# A nanobody against an anti-sigma factor antagonist

The starting design was a nanobody, a single antibody domain with three variable loops (CDR1, CDR2 and CDR3). It had no confidently modelled position on its target, an anti-sigma factor antagonist.

Target sequence: MTEQPQPGGPAVESGRLRVAVAVEPGMGVVTVAGELDHDSVGALDSAFDQLTQAEVSRVLLDCRELGFCDSTGLNALLRARLSAGEAGRRFGLVAPGPQLQRLLTVTGAAEVFEVYPDLDTARVDT

Starting nanobody: EVQLVESGGGLVQAGGSLRLSCVASGITIGNGLMAWYRQPPGNERDWVATIKGGKLNYADSVKGRFTVSRDNAKNTLYLQMNSLEPEDTATYYCWDHKKYIWGQGTLVTVSS

In silico complex, binder last:
């Protein structure tokens, strides 16, 4: 009995989160839309796992369409940063919305992430 | 209280020049990553230039015409804009990575 995953686009949904993975030369970009919480962090973790074998030195999480992130979501981001660092990779957040910016500020986590307003600024920070 | 305040905008004819200033207070800008952005009327905010340490980067649309620089003694970021075109009309904002903060903007209008 063989069950083959159907090839689809790069996006995966879990709960109220859509996650897409793209690999560019030297760079992995994970794009998220929706809400990052305990119901959805598994999809994010799976997206970062897809990059484990990629030959990239940077991982960026594009948060432009992320409308909500709670403390469970933040812990997932911190884990992703630590894992990237252990693999010799830089990790950055791109375009965090007002809710995520406030969470980062209140928790003191803003200073541990590289944070950019968009991918253009992130791409040139080498 | 951390603030970024842009100034130097105004009305200029095509081909002219302007220098924008962004004065930081409550934070020392040092060698950190900072950027200039612009928002044309009715459009999204676009990246213009970045500076980090001695590294400078520019959007293709402004290369060769705009120069970003920094004076740490005055805690000020500059954008020198030469050979201005009507397409450069926008509100210009400076941005600081360390505190993830924007200035209030300064309007540049380039008339043909």
């Amino acid at each position: 009995m063989t069950e083959q995953p159907q090839p689809g686009g790069p996006a995966v949904e879990s709960g109220r989160l859509r996650v897409a993975v793209a690999v560019e030369p030297g760079m992995g970009v994970v794009t998220v839309a929706g809400e990052l919480d305990h119901d959805s962090v598994g999809a994010l973790d799976s997206a970062f796992d897809q990059l484990t074998q990629a030959e990239v030195s940077r991982v960026l999480l594009d948060c432009r369409e992320l409308g909500f992130c709670d403390s469970t979501g933040l812990n997932a981001l911190l884990r992703a940063r630590l894992s990237a660092g252990e693999a010799g990779r830089r990790f950055g957040l791109v375009a965090p919305g007002p809710q995520l910016q406030r969470l980062l500020t209140v928790t003191g986590a803003a200073e541990v992430f590289e944070v950019y307003p968009d991918l253009d600024t992130a791409r040139v920070d080498t | 209280e951390v603030q970024l305040v842009e100034s130097g905008g105004g009305l200029v004819q095509a081909g002219g020049s302007l220098r924008l200033s962004c004065v930081a207070s409550g934070i020392t800008i040092g060698n950190g990553l900072m950027a200039w952005y612009r928002q044309p009327p009715g459009n999204e905010r676009d990246w213009v230039a970045t500076i980090k340490g001695g590294k400078l980067n520019y959007a293709d649309s402004v290369k060769g015409r705009f120069t970003v620089s920094r004076d740490n003694a005055k805690n000020t970021l500059y954008l020198q804009m030469n050979s201005l075109e009507p397409e450069d009309t926008a509100t210009y904002y400076c941005w600081d990575h360390k505190k993830y903060i924007w200035g209030q903007g300064t309007l540049v209008t380039v008339s043909s």

All structures and outcomes here were computed, and no affinity was measured. Residues are numbered sequentially along each chain, without an antibody numbering scheme. Every substitution was in the nanobody, and each candidate was built on and compared with the reference, the best design up to that point.

## N57H and H97N

N57 lay in CDR2 and H97 in CDR3, and without a settled pose neither had assignable contacts. The pair was predicted to improve binding and became the reference. H57 rested against target V124, while N97 hydrogen-bonded to the backbone of target V115. An amide suits exposed backbone, although the gain could not be divided between the two changes.

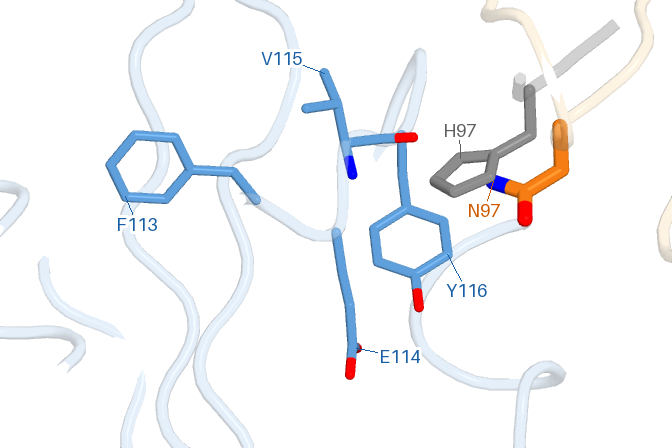
H97N near target E114, V115 and Y116, with the old side chain gray, the new one orange and target residues blue. These views use one predicted model apiece and draw its polar contacts as dashes; some don't hold up in repeat predictions, and the text doesn't count them.

## K52H and Y100P

K52 in CDR2 formed a salt bridge with target D125, and Y100 in CDR3 lay against target Q101, V115, Y116 and P117. The calculation strongly disfavored replacing them. No reliable pose remained. Histidine is mostly uncharged, and proline lacks the aromatic ring and constrains the backbone, so either could have been responsible.

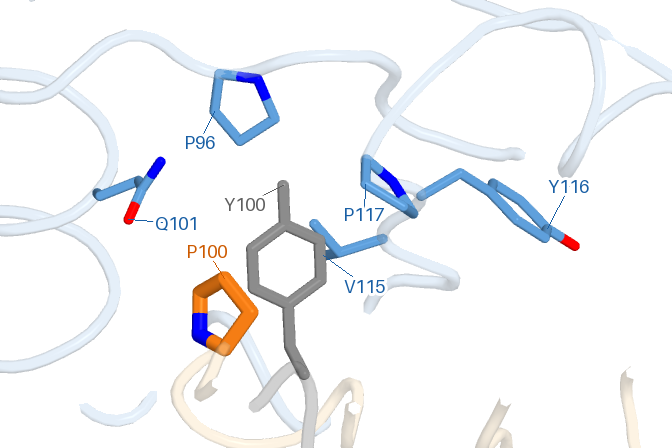
Y100P with target P96, Q101, V115, Y116 and P117.

## N97Q

N97 held the hydrogen bond to the backbone of target V115. Lengthening it by one methylene was predicted to improve binding greatly, and Q97 was carried forward. The bond persisted, nanobody W47 gained contact with target V124, and K52 came near the like-charged target R90. The longer amide may have reached the backbone while letting the rest of the nanobody sit more comfortably.

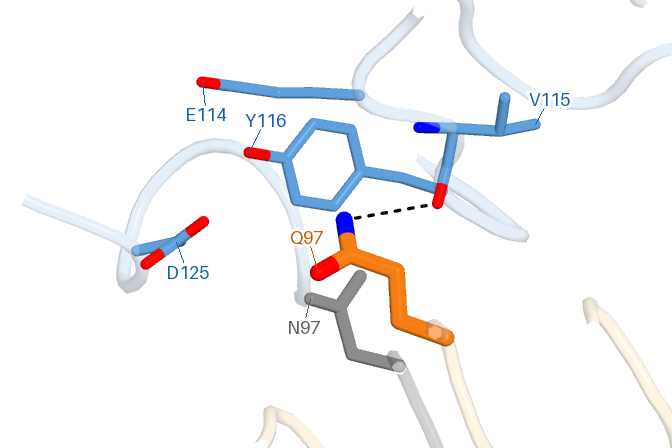
N97Q with target E114, V115, Y116 and D125.

## G30D

G30 in CDR1 had no lasting contact with the target. Aspartate left predicted binding essentially unchanged, so the reference stood. D30 found no steady partner either, consistent with a position outside the interface.

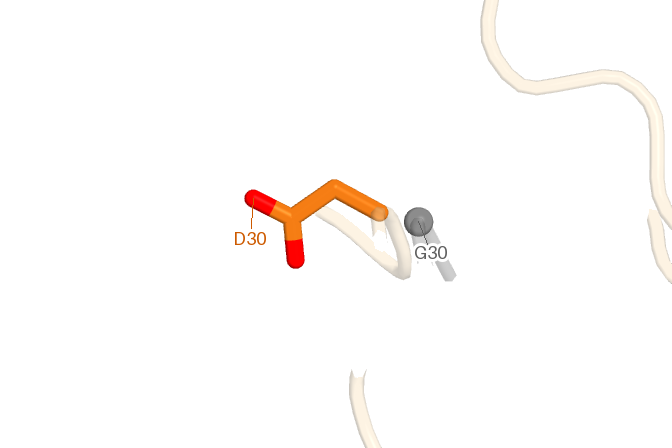
G30D, with no target residue near enough to draw.

## G30D and Y100F

Here G30D accompanied a substitution at Y100, which touched target P96, Q101, V115, Y116 and P117. The calculation had no clear preference, and the reference was kept. D30 again made no steady contact, while F100 met target Q101, A110 and V115. The ring apparently served without its hydroxyl, despite a shift in neighbors.

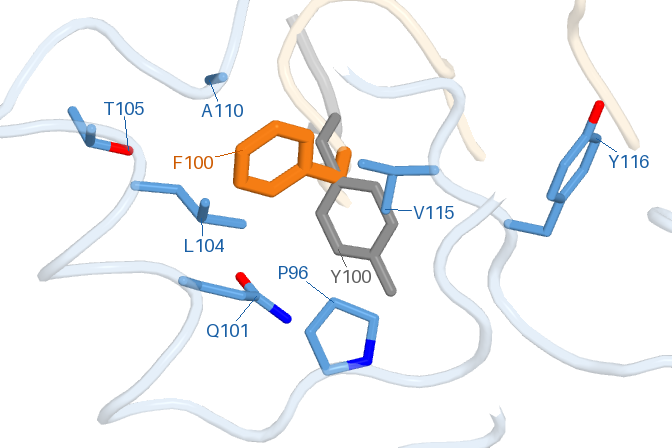
Y100F with target residues including Q101, A110, V115 and Y116.

## L33T and K52R

L33 in CDR1 lay against target Y116 and D125, and K52 paired with the same aspartate. This candidate was predicted to impair binding severely. T33 hydrogen-bonded to target D125 and R52 preserved the salt bridge, still near target R90, but Q97 lost its bond to the target backbone. That loss may have outweighed the new polar contact.

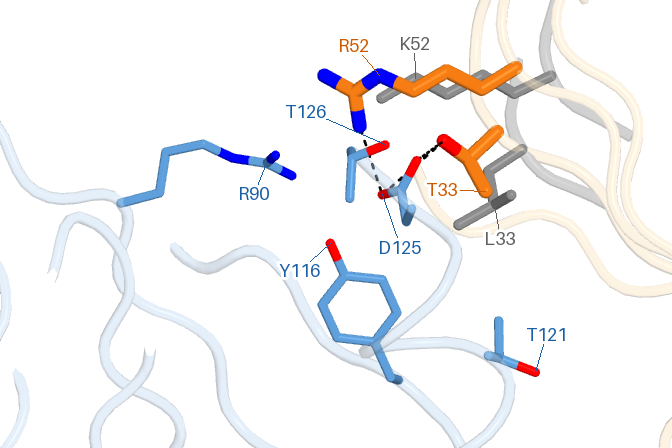
K52R and L33T with target R90, Y116, T121 and D125.

## A35L and Y100L

A35, at the end of CDR1, only grazed target T121, whereas Y100 covered the patch around target V115. The two leucines were heavily disfavored by the calculation. L35 pressed against target P117 and T121, and L100 reached only target A110 and V115. Nanobody Y37 lost its hydrogen bond to target T121, and W95 lost contact with that residue. Crowding at 35, loss of the ring at 100, or both could explain the result.

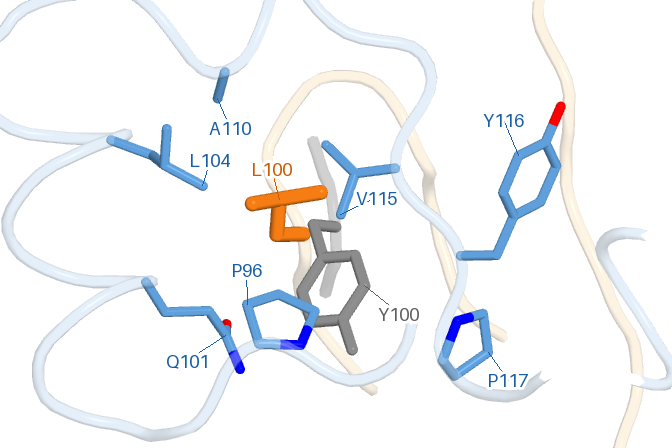
Y100L with target residues including Q101, A110, V115 and P117.

## L33P and K52R

This candidate altered L33, beside target Y116 and D125, and K52, the partner of D125. A large impairment of binding was predicted. The nanobody could no longer be placed with confidence. Proline may have distorted CDR1, but arginine at 52 was common to both unfavorable pairs involving L33, making it suspect too.

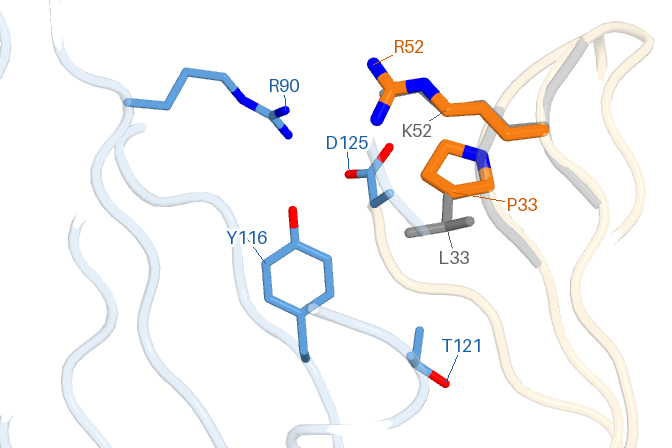
K52R and L33P laid onto the earlier design's pose, with target R90, Y116, T121 and D125.

## Y100G

Glycine removed the side chain with which Y100 touched five target residues, including Q101 and V115. The substitution was predicted to impair binding. G100 barely reached target Q101, and nanobody L33 lost contact with target Y116. Made alone, this change suggested that the ring supplied useful packing, though the pose survived without it.

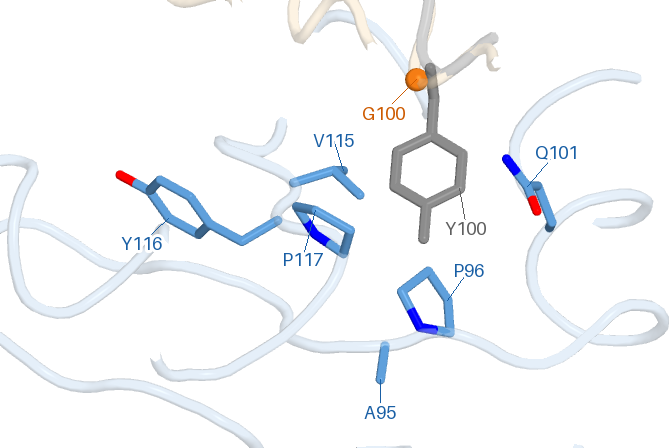
Y100G with target P96, Q101, V115, Y116 and P117.

## T50I and W95M

T50 in CDR2 touched target V124, and W95 in CDR3 spanned target Y116, P117 and T121. The calculation strongly disfavored the pair. No dependable pose emerged. Methionine may have been a poor substitute for a broad, rigid ring, or isoleucine too bulky at 50.

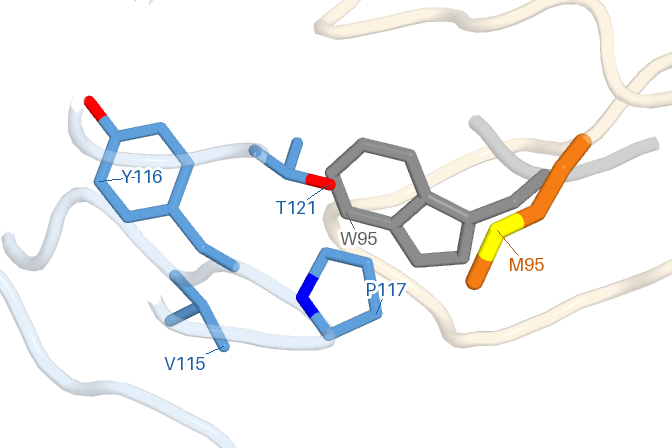
W95M with target V115, Y116, P117 and T121.

## T50I and W95A

T50, against target V124, again became isoleucine, while alanine replaced the W95 ring over target Y116, P117 and T121. This too was predicted to impair binding greatly. The pose was again undefined. Because both W95 variants carried T50I, the damage could not be assigned to ring loss alone.

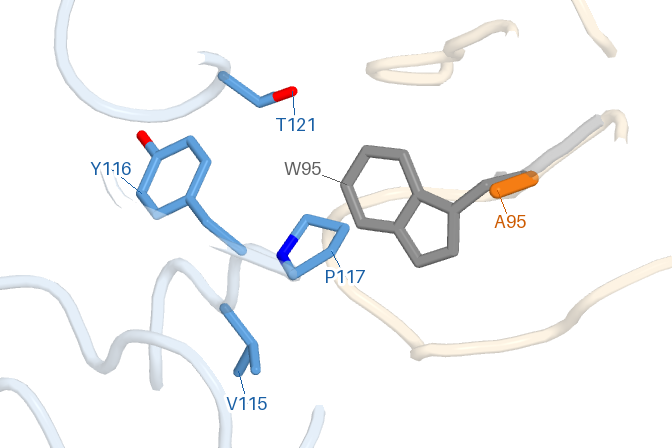
W95A laid onto the earlier design's pose, with target V115, Y116, P117 and T121.

## Q97H

Q97 was hydrogen-bonded to the backbone of target V115. Restoring the original histidine was sharply disfavored by the calculation. H97 leaned on target Y116 without making that bond, and nanobody W47 lost contact with target V124. Imidazole can form hydrogen bonds, but its rigid shape probably could not reproduce the amide's geometry.

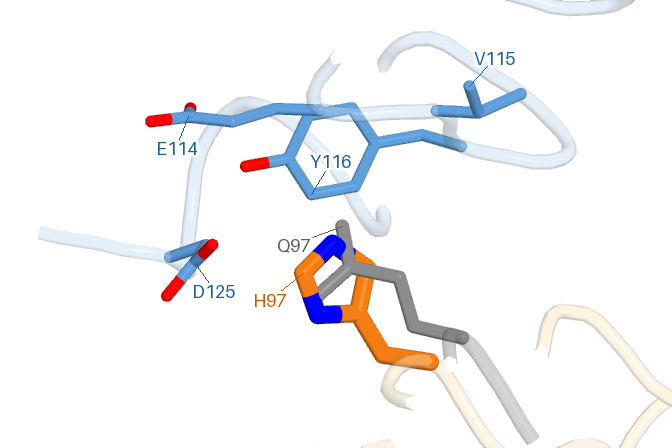
Q97H with target E114, V115, Y116 and D125.

## M34Q

M34 in CDR1 made no persistent target contact. With glutamine, predicted binding was about the same, and the reference was retained. Q34 also stayed clear of the target, and a new contact between nanobody K99 and target E111 brought no evident benefit.

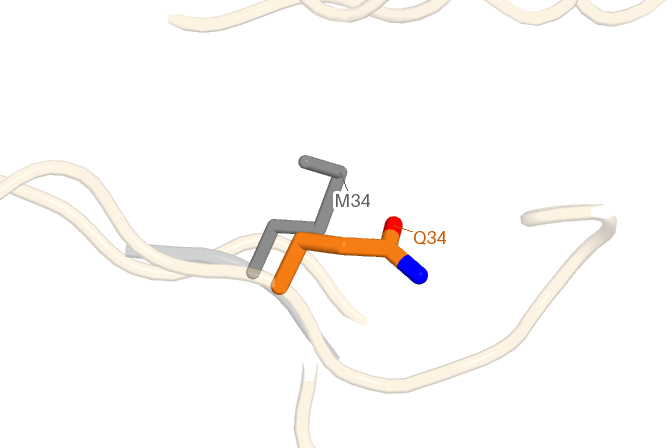
M34Q, with no target residue close enough to show.

## L33T and T50V

L33 touched target Y116 and D125, and T50 touched target V124. The pair was neither favored nor disfavored by the calculation and was not adopted. T33 hydrogen-bonded to target D125, while V50, similar in shape to threonine, stayed against target V124. Threonine at 33 was thus tolerable in this setting, which pointed toward K52R as the earlier liability without proving it.

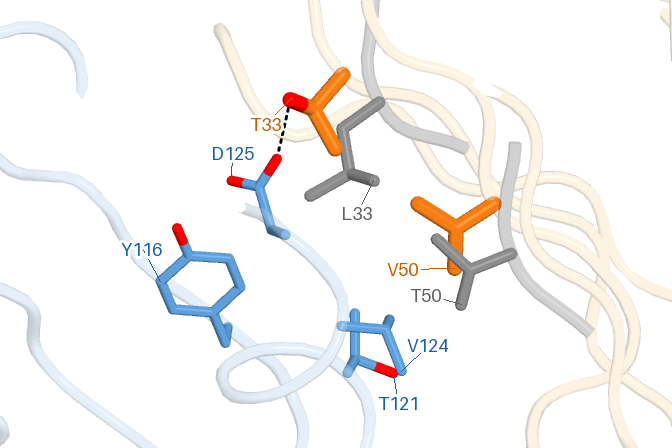
L33T and T50V with target Y116, T121, V124 and D125.

## H57G

H57 rested against target V124. Removing its side chain was predicted to improve binding, and this candidate became the reference. G57 scarcely touched the valine, but nanobody W47 and T50 gained hydrogen bonds to target T121, and L33 settled against it. W47 left target V124, and K52 moved away from target R90. Less bulk at 57 probably allowed a better fit against the target helix bearing T121.

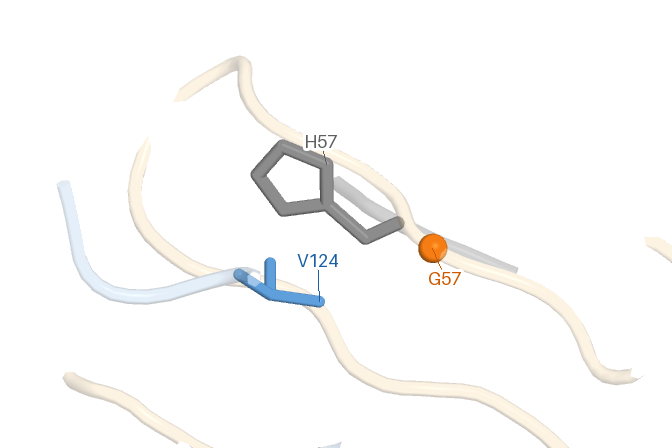
H57G beside target V124.

## W95F

W95 lay across target Y116, P117 and T121. Phenylalanine made little difference to predicted binding, so tryptophan stayed. F95 touched only target P117, while nanobody Q97 gained contact with target Y116. A smaller aromatic ring seemed sufficient, perhaps because its neighbor compensated.

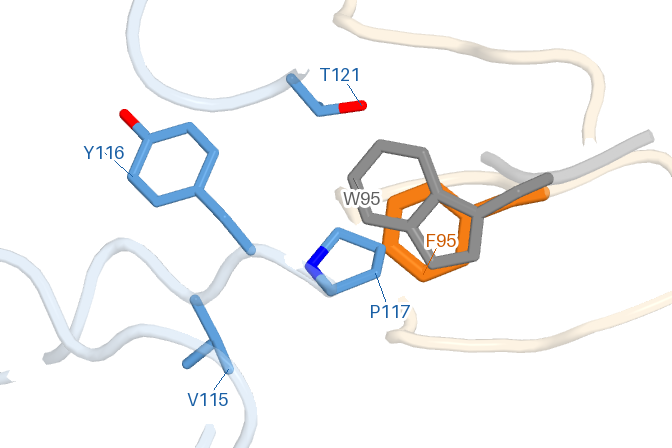
W95F with target V115, Y116, P117 and T121.

## Q97I

Isoleucine replaced the Q97 amide that bonded to the backbone of target V115. Binding was predicted to be greatly impaired. No credible pose was found. A branched hydrocarbon cannot make this hydrogen bond, which probably helped anchor CDR3.

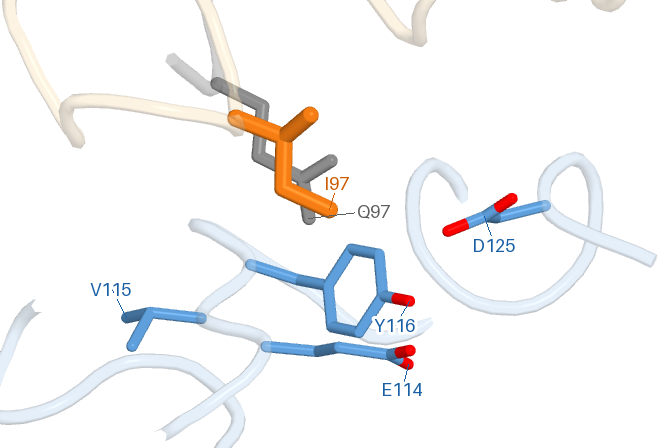
Q97I with target E114, V115, Y116 and D125.

## The best design

The best design came from the H57G candidate and differed from the start only by N57G and H97Q. It had a confidently modelled interface and was predicted to bind far better than the starting nanobody.

Final nanobody: EVQLVESGGGLVQAGGSLRLSCVASGITIGNGLMAWYRQPPGNERDWVATIKGGKLGYADSVKGRFTVSRDNAKNTLYLQMNSLEPEDTATYYCWDQKKYIWGQGTLVTVSS

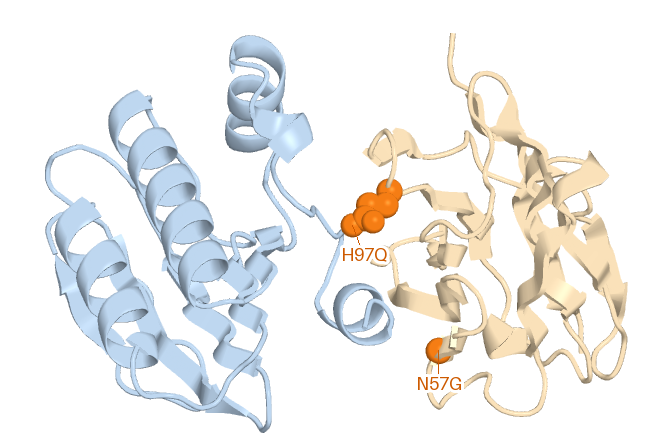
The whole final complex, with the target pale blue, the nanobody pale orange and side chains that differ from the start as orange spheres.

## What this target wants from a binder

The predictions favored a binder covering the target loop from V115 to D118, the helical T121 and V124, and the terminal D125 and T126. The clearest preference was for an amide at nanobody position 97 to bond with the target V115 backbone, with glutamine well ahead of asparagine. Aromatic rings suited position 95, over target P117, and position 100, against target Q101 and V115. Phenylalanine was tolerated at each. Glycine was preferred to histidine at 57.

In the final model, nanobody Y37, W47 and T50 hydrogen-bonded to target T121, and L33 lay against target Y116, T121 and D125. Nanobody K52 paired with target D125, K55 bonded to target T126, and W102 touched target P117. Of these positions, 37, 47, 55 and 102 were never varied. The substitutions at 30 and 34, away from the interface, offered nothing.

The calculation argued against histidine or isoleucine at 97 and glycine at 100. Replacing K52, enlarging A35, placing isoleucine at 50, removing the ring at 95 and introducing proline at 33 or 100 also warrant caution, although each was disfavored only alongside another substitution.